Scientist: The target is a DUF3768 domain-containing protein from Alphaproteobacteria, with this sequence: MSKRTTGETALASRAEAIARLNDHLRTTGTGGAILITRNVKHITGFDADVLAAALAAYDEFGPGSDPYGERDFGTMTLWGYDLLWKIDYYDKDLKFGSDDPDNPAVTSRVLTVMLASDW

The starting design is a 73-residue minibinder: SEEREFEYLERVRRYLKENPDLSVEAYQAIIKELKRRREEAEKAGGSGSLLRQIGDMIKILNFLVEIQKKKEQ

Predicted structure:
Amino acid sequence: MSKRTTGETALASRAEAIARLNDHLRTTGTGGAILITRNVKHITGFDADVLAAALAAYDEFGPGSDPYGERDFGTMTLWGYDLLWKIDYYDKDLKFGSDDPDNPAVTSRVLTVMLASDW
Amino acid sequence: SEEREFEYLERVRRYLKENPDLSVEAYQAIIKELKRRREEAEKAGGSGSLLRQIGDMIKILNFLVEIQKKKEQ
Repeated sequence: MSKRTTGETALASRAEAIARLNDHLRTTGTGGAILITRNVKHITGFDADVLAAALAAYDEFGPGSDPYGERDFGTMTLWGYDLLWKIDYYDKDLKFGSDDPDNPAVTSRVLTVMLASDW
Repeated sequence: SEEREFEYLERVRRYLKENPDLSVEAYQAIIKELKRRREEAEKAGGSGSLLRQIGDMIKILNFLVEIQKKKEQ
């Protein structure tokens, strides 16, 4: 007897496909845009290479923090500030959300690093 | 209606921006209400866009709860 349905397997595979694209952007800075808010850039001690290294090293994904397995959100403390990062999926015109986030041909993937107050 | 739900989310976002230092209990009350609305939207066949926006707001509010807990220690 199967322990999961065909629908659940397809959804898990789609979520993992999305997560791999998100990992690529987060760890390499390519495959989408990385935006850093003005308030983060103005933090005393801000260093883009330190931020890039922290993003690339981020691995605190679990059922409570990443319940859908897309690896699209995280928080970190840098320079004494609590930051969050978040990936959004837009269409290529940046007008609406993408209907196919697992397809980079029709998706503009944007990772934004911000303070809670920037949200 | 789905329009009303998006308007509610915009009112919540505006309220949070105008009140950046709510208590842990206040943030948790908002999270509880958003979870209820997410369940109702799922039952009503709500769009993926609506469900994602509710989920994103919950994730950000959980982050605000953790920040506020540190301040209250």

How does it sit on the target?

Colleague: The complexes are computer models, and every binding outcome is a prediction drawn from them rather than a measurement. The binder's third helix makes most of the contacts. Its R52, D56 and K59 face a charged patch that includes target E70, D72, K86 and D88. Farther along, binder F63 lies against the target's strands, and binder I67 and K70 meet target D82. The target's last residue, W119, sits between M57 and I60 of the binder's third helix and R13, L16 and K17 of its first. From the second helix, binder R38 reaches target Y68.

Scientist: With that as the parent sequence, what does R52I do in the third helix?

Colleague: Predicted binding is reduced. The arginine forms salt bridges with target E70 and D72, hydrogen-bonds to the backbone of target I87 and rests against target Y89. With isoleucine, the binder cannot be placed reliably, plausibly because a short hydrocarbon cannot replace those polar interactions.

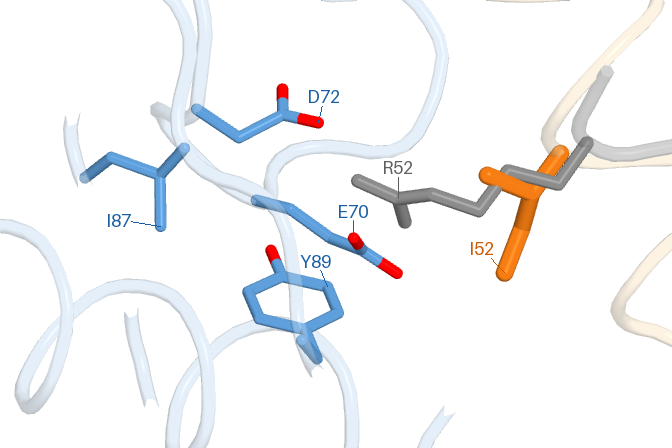
R52I is shown with the old side chain in gray, the new one in orange, and target E70, D72, I87 and Y89 in blue. Each close-up shows one of several predicted models, with close polar atoms joined by dashes; the text counts only contacts that most of the models share.

Scientist: What about L64F, farther along that helix?

Colleague: It leaves predicted binding essentially unchanged. Leucine only grazes target A116, while phenylalanine lies against both A116 and W119. There seems to be room for a ring, but the added contact brings no clear benefit, so leucine stays.

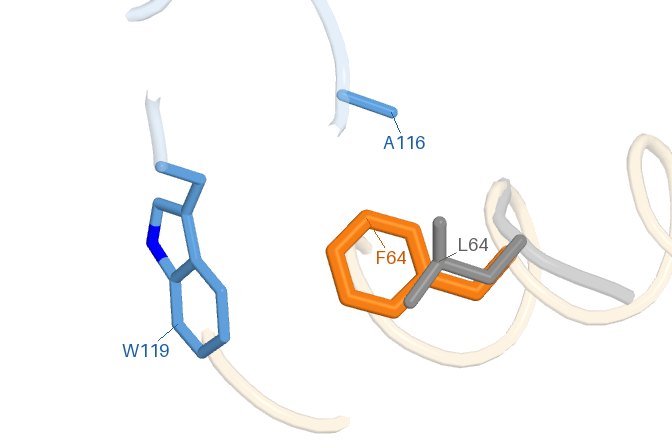
L64F is shown beside target A116 and W119.

Scientist: And F63Q, next door?

Colleague: That design has reduced predicted binding. The phenylalanine nestles among target T75, D82, L83, L84 and A116, and with glutamine the modeled complex is uncertain. A polar amide is probably a poor replacement for a ring covering this partly nonpolar surface.

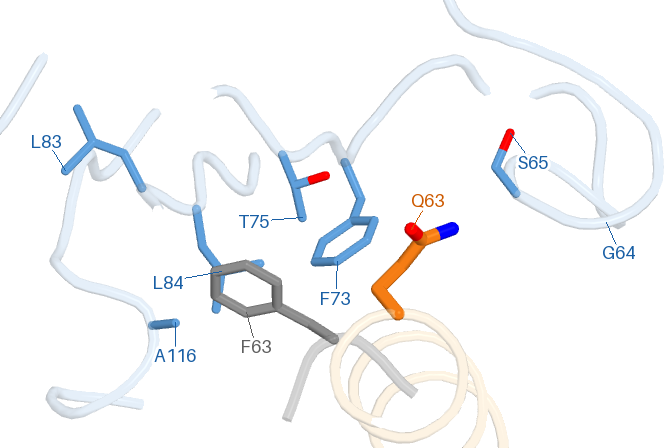
F63Q is shown with nearby target residues, including F73, T75, L83, L84 and A116.

Scientist: How does F63M fare?

Colleague: Predicted binding is again reduced, and no dependable arrangement emerges. Methionine is hydrophobic, so that property alone appears insufficient. The surface around target L83 and L84 may prefer phenylalanine's flat, rigid shape.

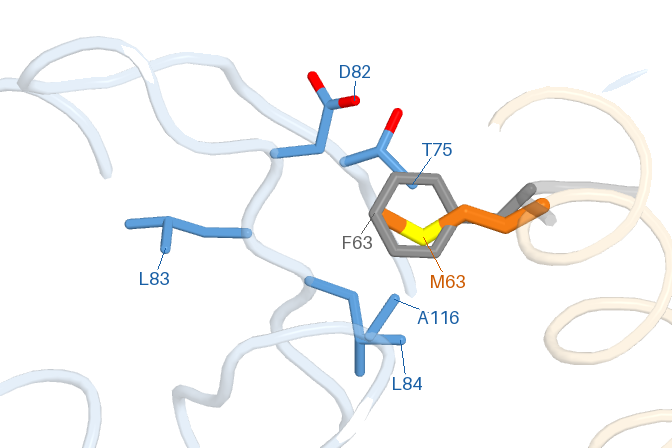
F63M is shown among target T75, D82, L83, L84 and A116.

Scientist: What happens with G46K, in the loop before the binder's third helix?

Colleague: There is little change in predicted binding. Neither glycine nor lysine makes a lasting contact with the target. Elsewhere, binder R38 settles against target Y68 without evident benefit, and the substitution is not kept.

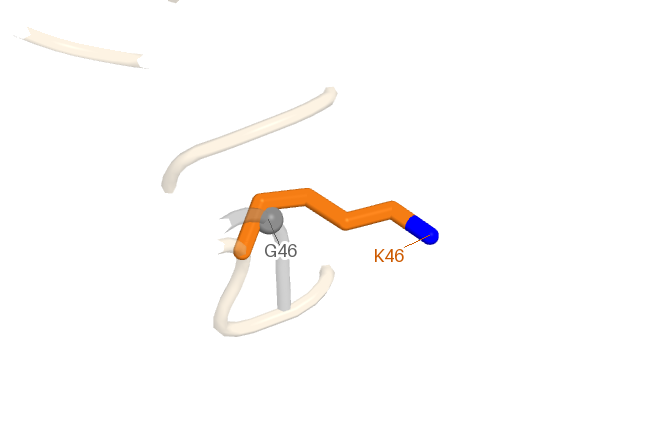
G46K is shown with no target residue close enough to be drawn.

Scientist: And K17R, in the first helix?

Colleague: Predicted binding stays about the same. Lysine hydrogen-bonds to the backbone of target W119, whereas arginine only brushes that residue, and binder R52 now comes near the like charge of target K86. That particular hydrogen bond seems dispensable, but arginine offers no advantage.

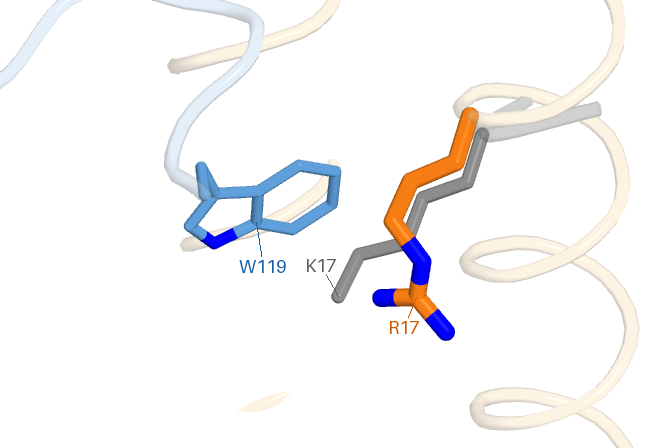
K17R is shown next to target W119.

Scientist: What does M57Y do, in the third helix?

Colleague: It improves predicted binding. Both side chains lie against target W119, but tyrosine's ring may fit the broad indole better. Other contacts appear too: binder R13 hydrogen-bonds to the W119 backbone, binder R38 leans on target Y68, and binder I60 meets target F73. The benefit may therefore be spread across the interface. M57Y joins the parent sequence.

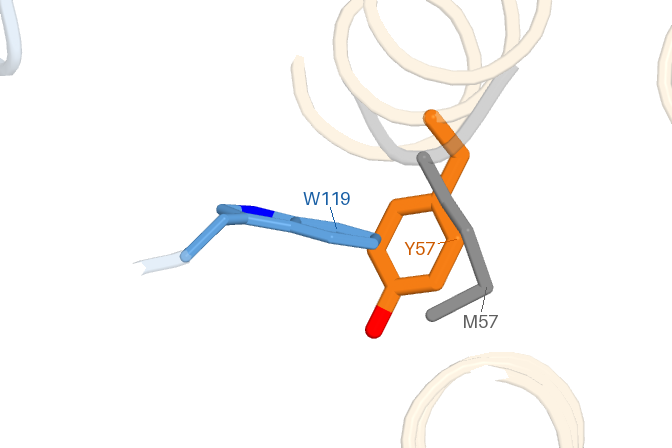
M57Y is shown alongside target W119.

Scientist: On that parent, what about I67A, toward the end of the same helix?

Colleague: Predicted binding is sharply reduced. Isoleucine rests against target D82, and the alanine design has no trustworthy placement. Even a charged residue offers carbon atoms to pack against, and alanine is probably too short to reach them.

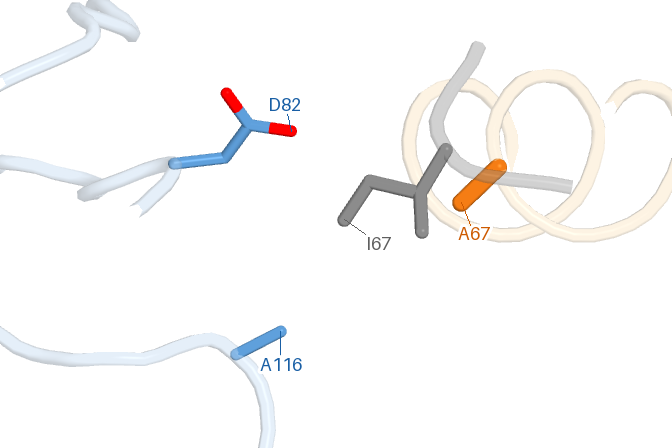
I67A is shown near target D82 and A116.

Scientist: How about R38L+E42K, both in the second helix?

Colleague: Together they leave predicted binding roughly level. Leucine gives up most of the arginine's contact with target Y68, while lysine lies against that tyrosine, which the glutamate hardly reaches. The changes may offset each other, or this contact may matter little. Neither is carried forward.

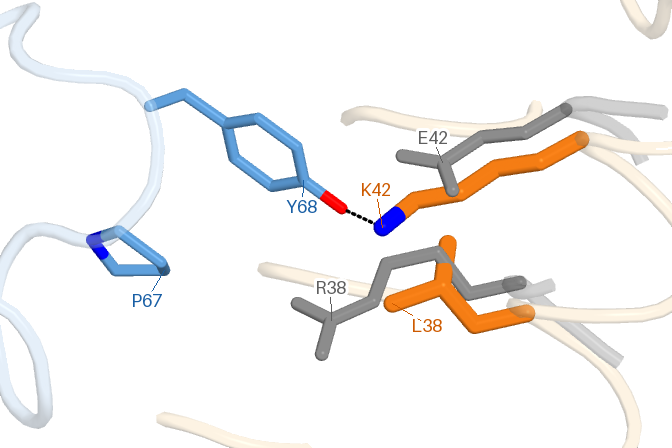
R38L+E42K is shown with target P67 and Y68.

Scientist: And K70R, near the binder's C terminus?

Colleague: Predicted binding is effectively unchanged. Either side chain forms a salt bridge with target D82, so the two positive groups seem interchangeable here. The parent sequence stays as it is.

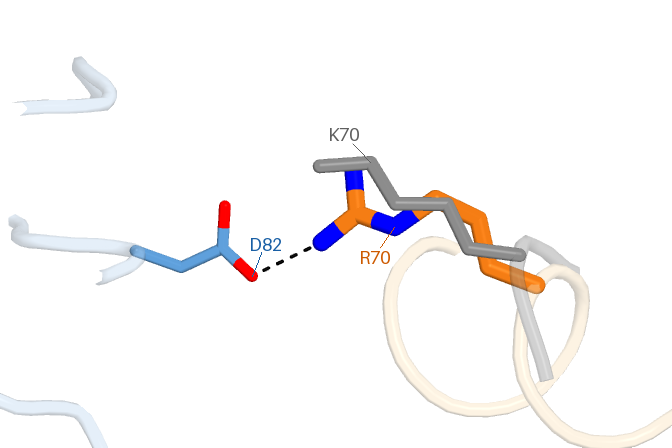
K70R is shown beside target D82.

Scientist: What comes of R38E+R52L, in the second and third helices?

Colleague: A large reduction in predicted binding. In the parent, binder R38 lies on target Y68, while binder R52 pairs with target E70 and touches target Y89. The new complex is too uncertain to read. Losing R52 is a plausible cause, given R52I, but the charge reversal at binder position 38 could also contribute.

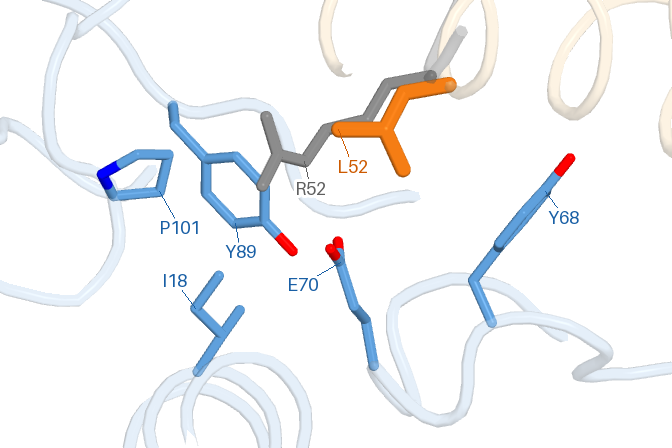
R52L is shown with target I18, Y68, E70, Y89 and P101.

Scientist: Back in the third helix, what does F63I give?

Colleague: Predicted binding is greatly reduced. Without the ring spanning target T75, L84 and their neighbors, the binder finds no convincing position. Isoleucine branches close to the backbone and probably cannot cover the same area. As with methionine, shape seems to matter beyond hydrophobicity.

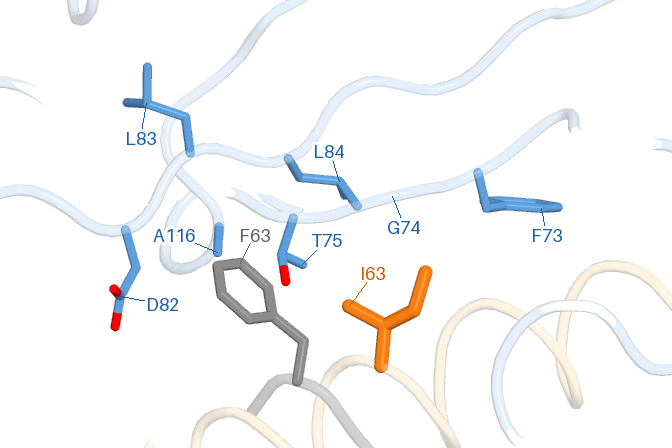
F63I is shown among target F73, G74, T75, D82, L83, L84 and A116.

Scientist: And I60A+F63Y, about a helical turn apart?

Colleague: This design also shows strongly reduced predicted binding, with no reliable geometry to inspect. Alanine trims a side chain that touches target F73 and W119, and tyrosine adds a hydroxyl to the ring lying by target L83 and L84. A cavity, a poorly accommodated hydroxyl or both could be responsible, since neither substitution appears alone.

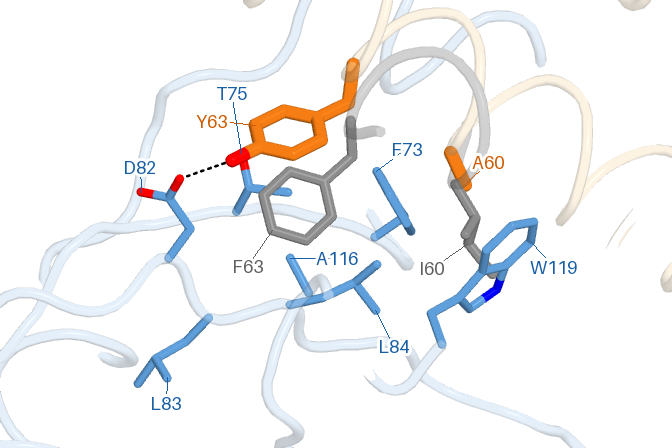
I60A+F63Y is shown with target F73, T75, D82, L83, L84, A116 and W119.

Scientist: What about R13Q, in the first helix?

Colleague: It reduces predicted binding. Arginine lies along target W119 and hydrogen-bonds to its backbone, whereas glutamine scarcely reaches it. Binder K17 also loses a hydrogen bond to the backbone of target S117. Arginine's length and polar tip may help hold this helix against the target's tail.

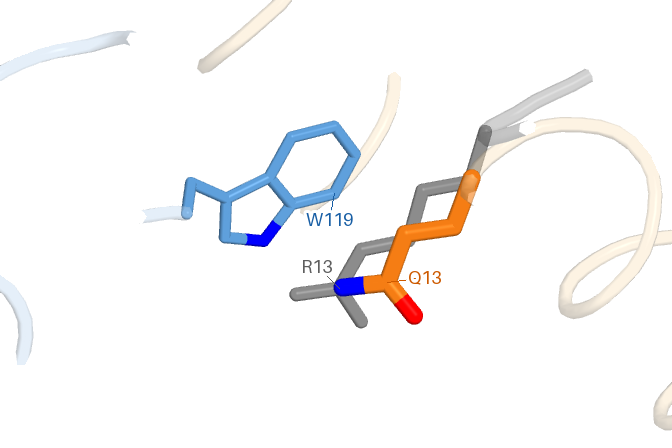
R13Q is shown next to target W119.

Scientist: How does L16V+K70R fare, in the first and third helices?

Colleague: Predicted binding is improved. Valine keeps leucine's contact with target W119, and arginine keeps the salt bridge to target D82. Binder K17 gains packing against W119, while binder D56 loses its packing against target K86. Because K70R alone makes little difference, valine or the combination is the likely source, though the contacts offer no clear explanation. Both substitutions enter the parent sequence.

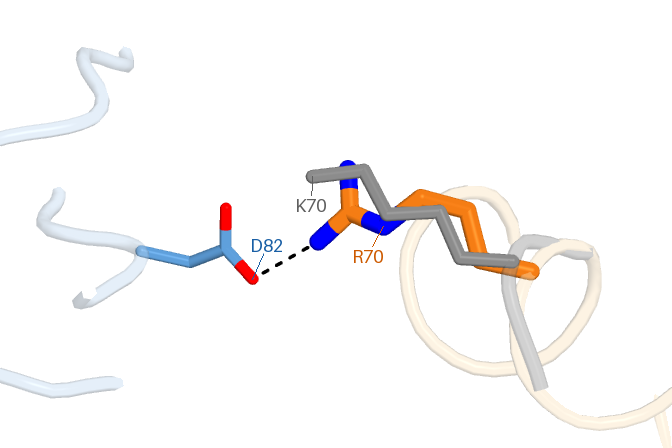
K70R is shown with target D82.

Scientist: From there, what does R13W do?

Colleague: Predicted binding is reduced by a wide margin. Tryptophan still touches target W119 but lacks arginine's hydrogen bond to its backbone. Binder V16 loses contact with W119, and binder K17 loses its bonds to the backbone of target S117 and W119. Binder R52 gains interactions with target D72 and I87, though it also nears the positive target K86. The bulky ring seems to disturb how the first helix sits.

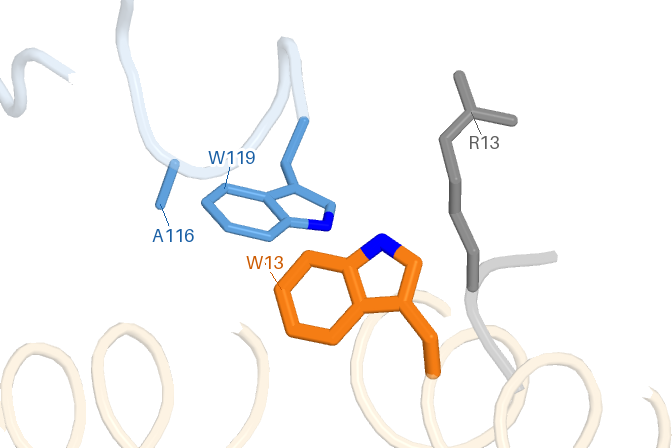
R13W is shown near target A116 and W119.

Scientist: And I60L, in the middle of the third helix?

Colleague: That gives much reduced predicted binding. Isoleucine contacts target F73, L84, K86 and W119, while leucine keeps only W119 of these and picks up A116. Binder R13 and V16 lose their packing against W119, and binder K17 loses its bond to that backbone. New contacts from binder R52 to target D72 and from binder D56 to W119 apparently do not compensate. The two side chains are isomers, which suggests that the position of the branch determines the fit.

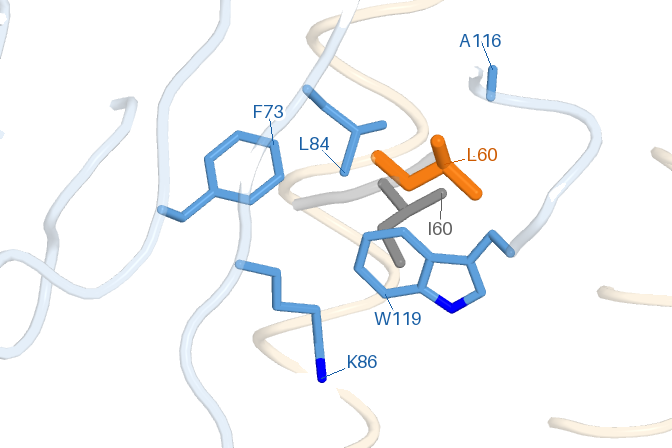
I60L is shown among target F73, L84, K86, A116 and W119.

Scientist: What happens with D56M, a turn earlier?

Colleague: Predicted binding is greatly improved. Aspartate forms a salt bridge with target K86 but sits close to the negative target D72 and D88. Methionine instead fits against target D72, F73 and K86. Relief of repulsion and added packing probably outweigh the lost salt bridge. Elsewhere, binder K17 trades packing against target W119 for a hydrogen bond to the backbone of target D118, and binder R52 settles against target E70 while nearing the positive target R14. D56M is kept.

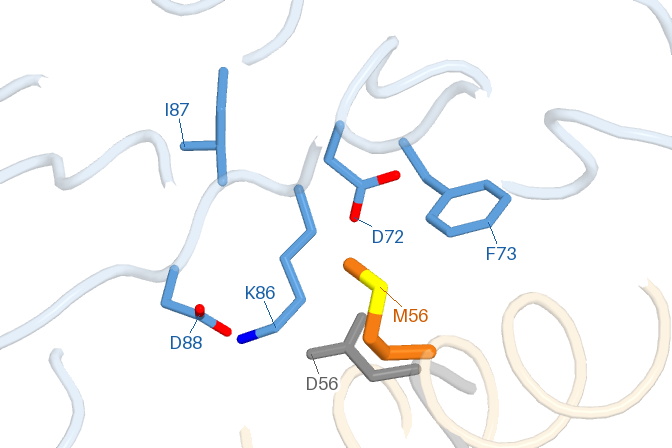
D56M is shown with target D72, F73, K86, I87 and D88.

Scientist: Which design comes out best overall?

Colleague: The one carrying L16V+D56M+M57Y+K70R. Its predicted binding is greatly improved over the start, and its interface is modeled with confidence. Its sequence is: SEEREFEYLERVRRYVKENPDLSVEAYQAIIKELKRRREEAEKAGGSGSLLRQIGMYIKILNFLVEIQKRKEQ

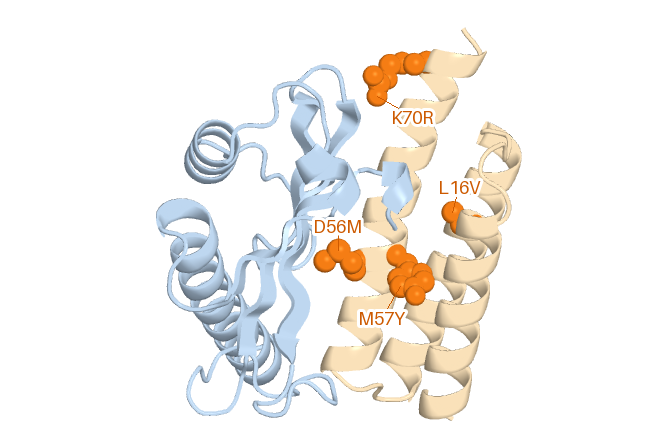
The whole final complex is shown with the target in pale blue, the binder in pale orange and the side chains that differ from the start as orange spheres.

Scientist: So what does this target want from a binder?

Colleague: The predictions favor closely fitted hydrophobic side chains along the binder's third helix: isoleucine at 60 between target F73, L84 and W119, phenylalanine at 63 against the strands, and isoleucine at 67 against target D82. At binder position 56, beside the target's aspartates, they favor neutral methionine over another negative charge.

Around target W119, they favor tyrosine at binder position 57 and arginine at 13, which both packs and hydrogen-bonds, with valine fitting at 16. Arginine at binder position 52 suits target E70, and either lysine or arginine at binder position 70 pairs with target D82. Binder positions 17, 46 and 64 tolerate the substitutions tried, as do 38 and 42 in R38L+E42K.

They argue against replacing binder R52 with an aliphatic residue, exchanging R13 for glutamine or tryptophan, shrinking I67 to alanine, or treating hydrophobic side chains as interchangeable at 60 and 63.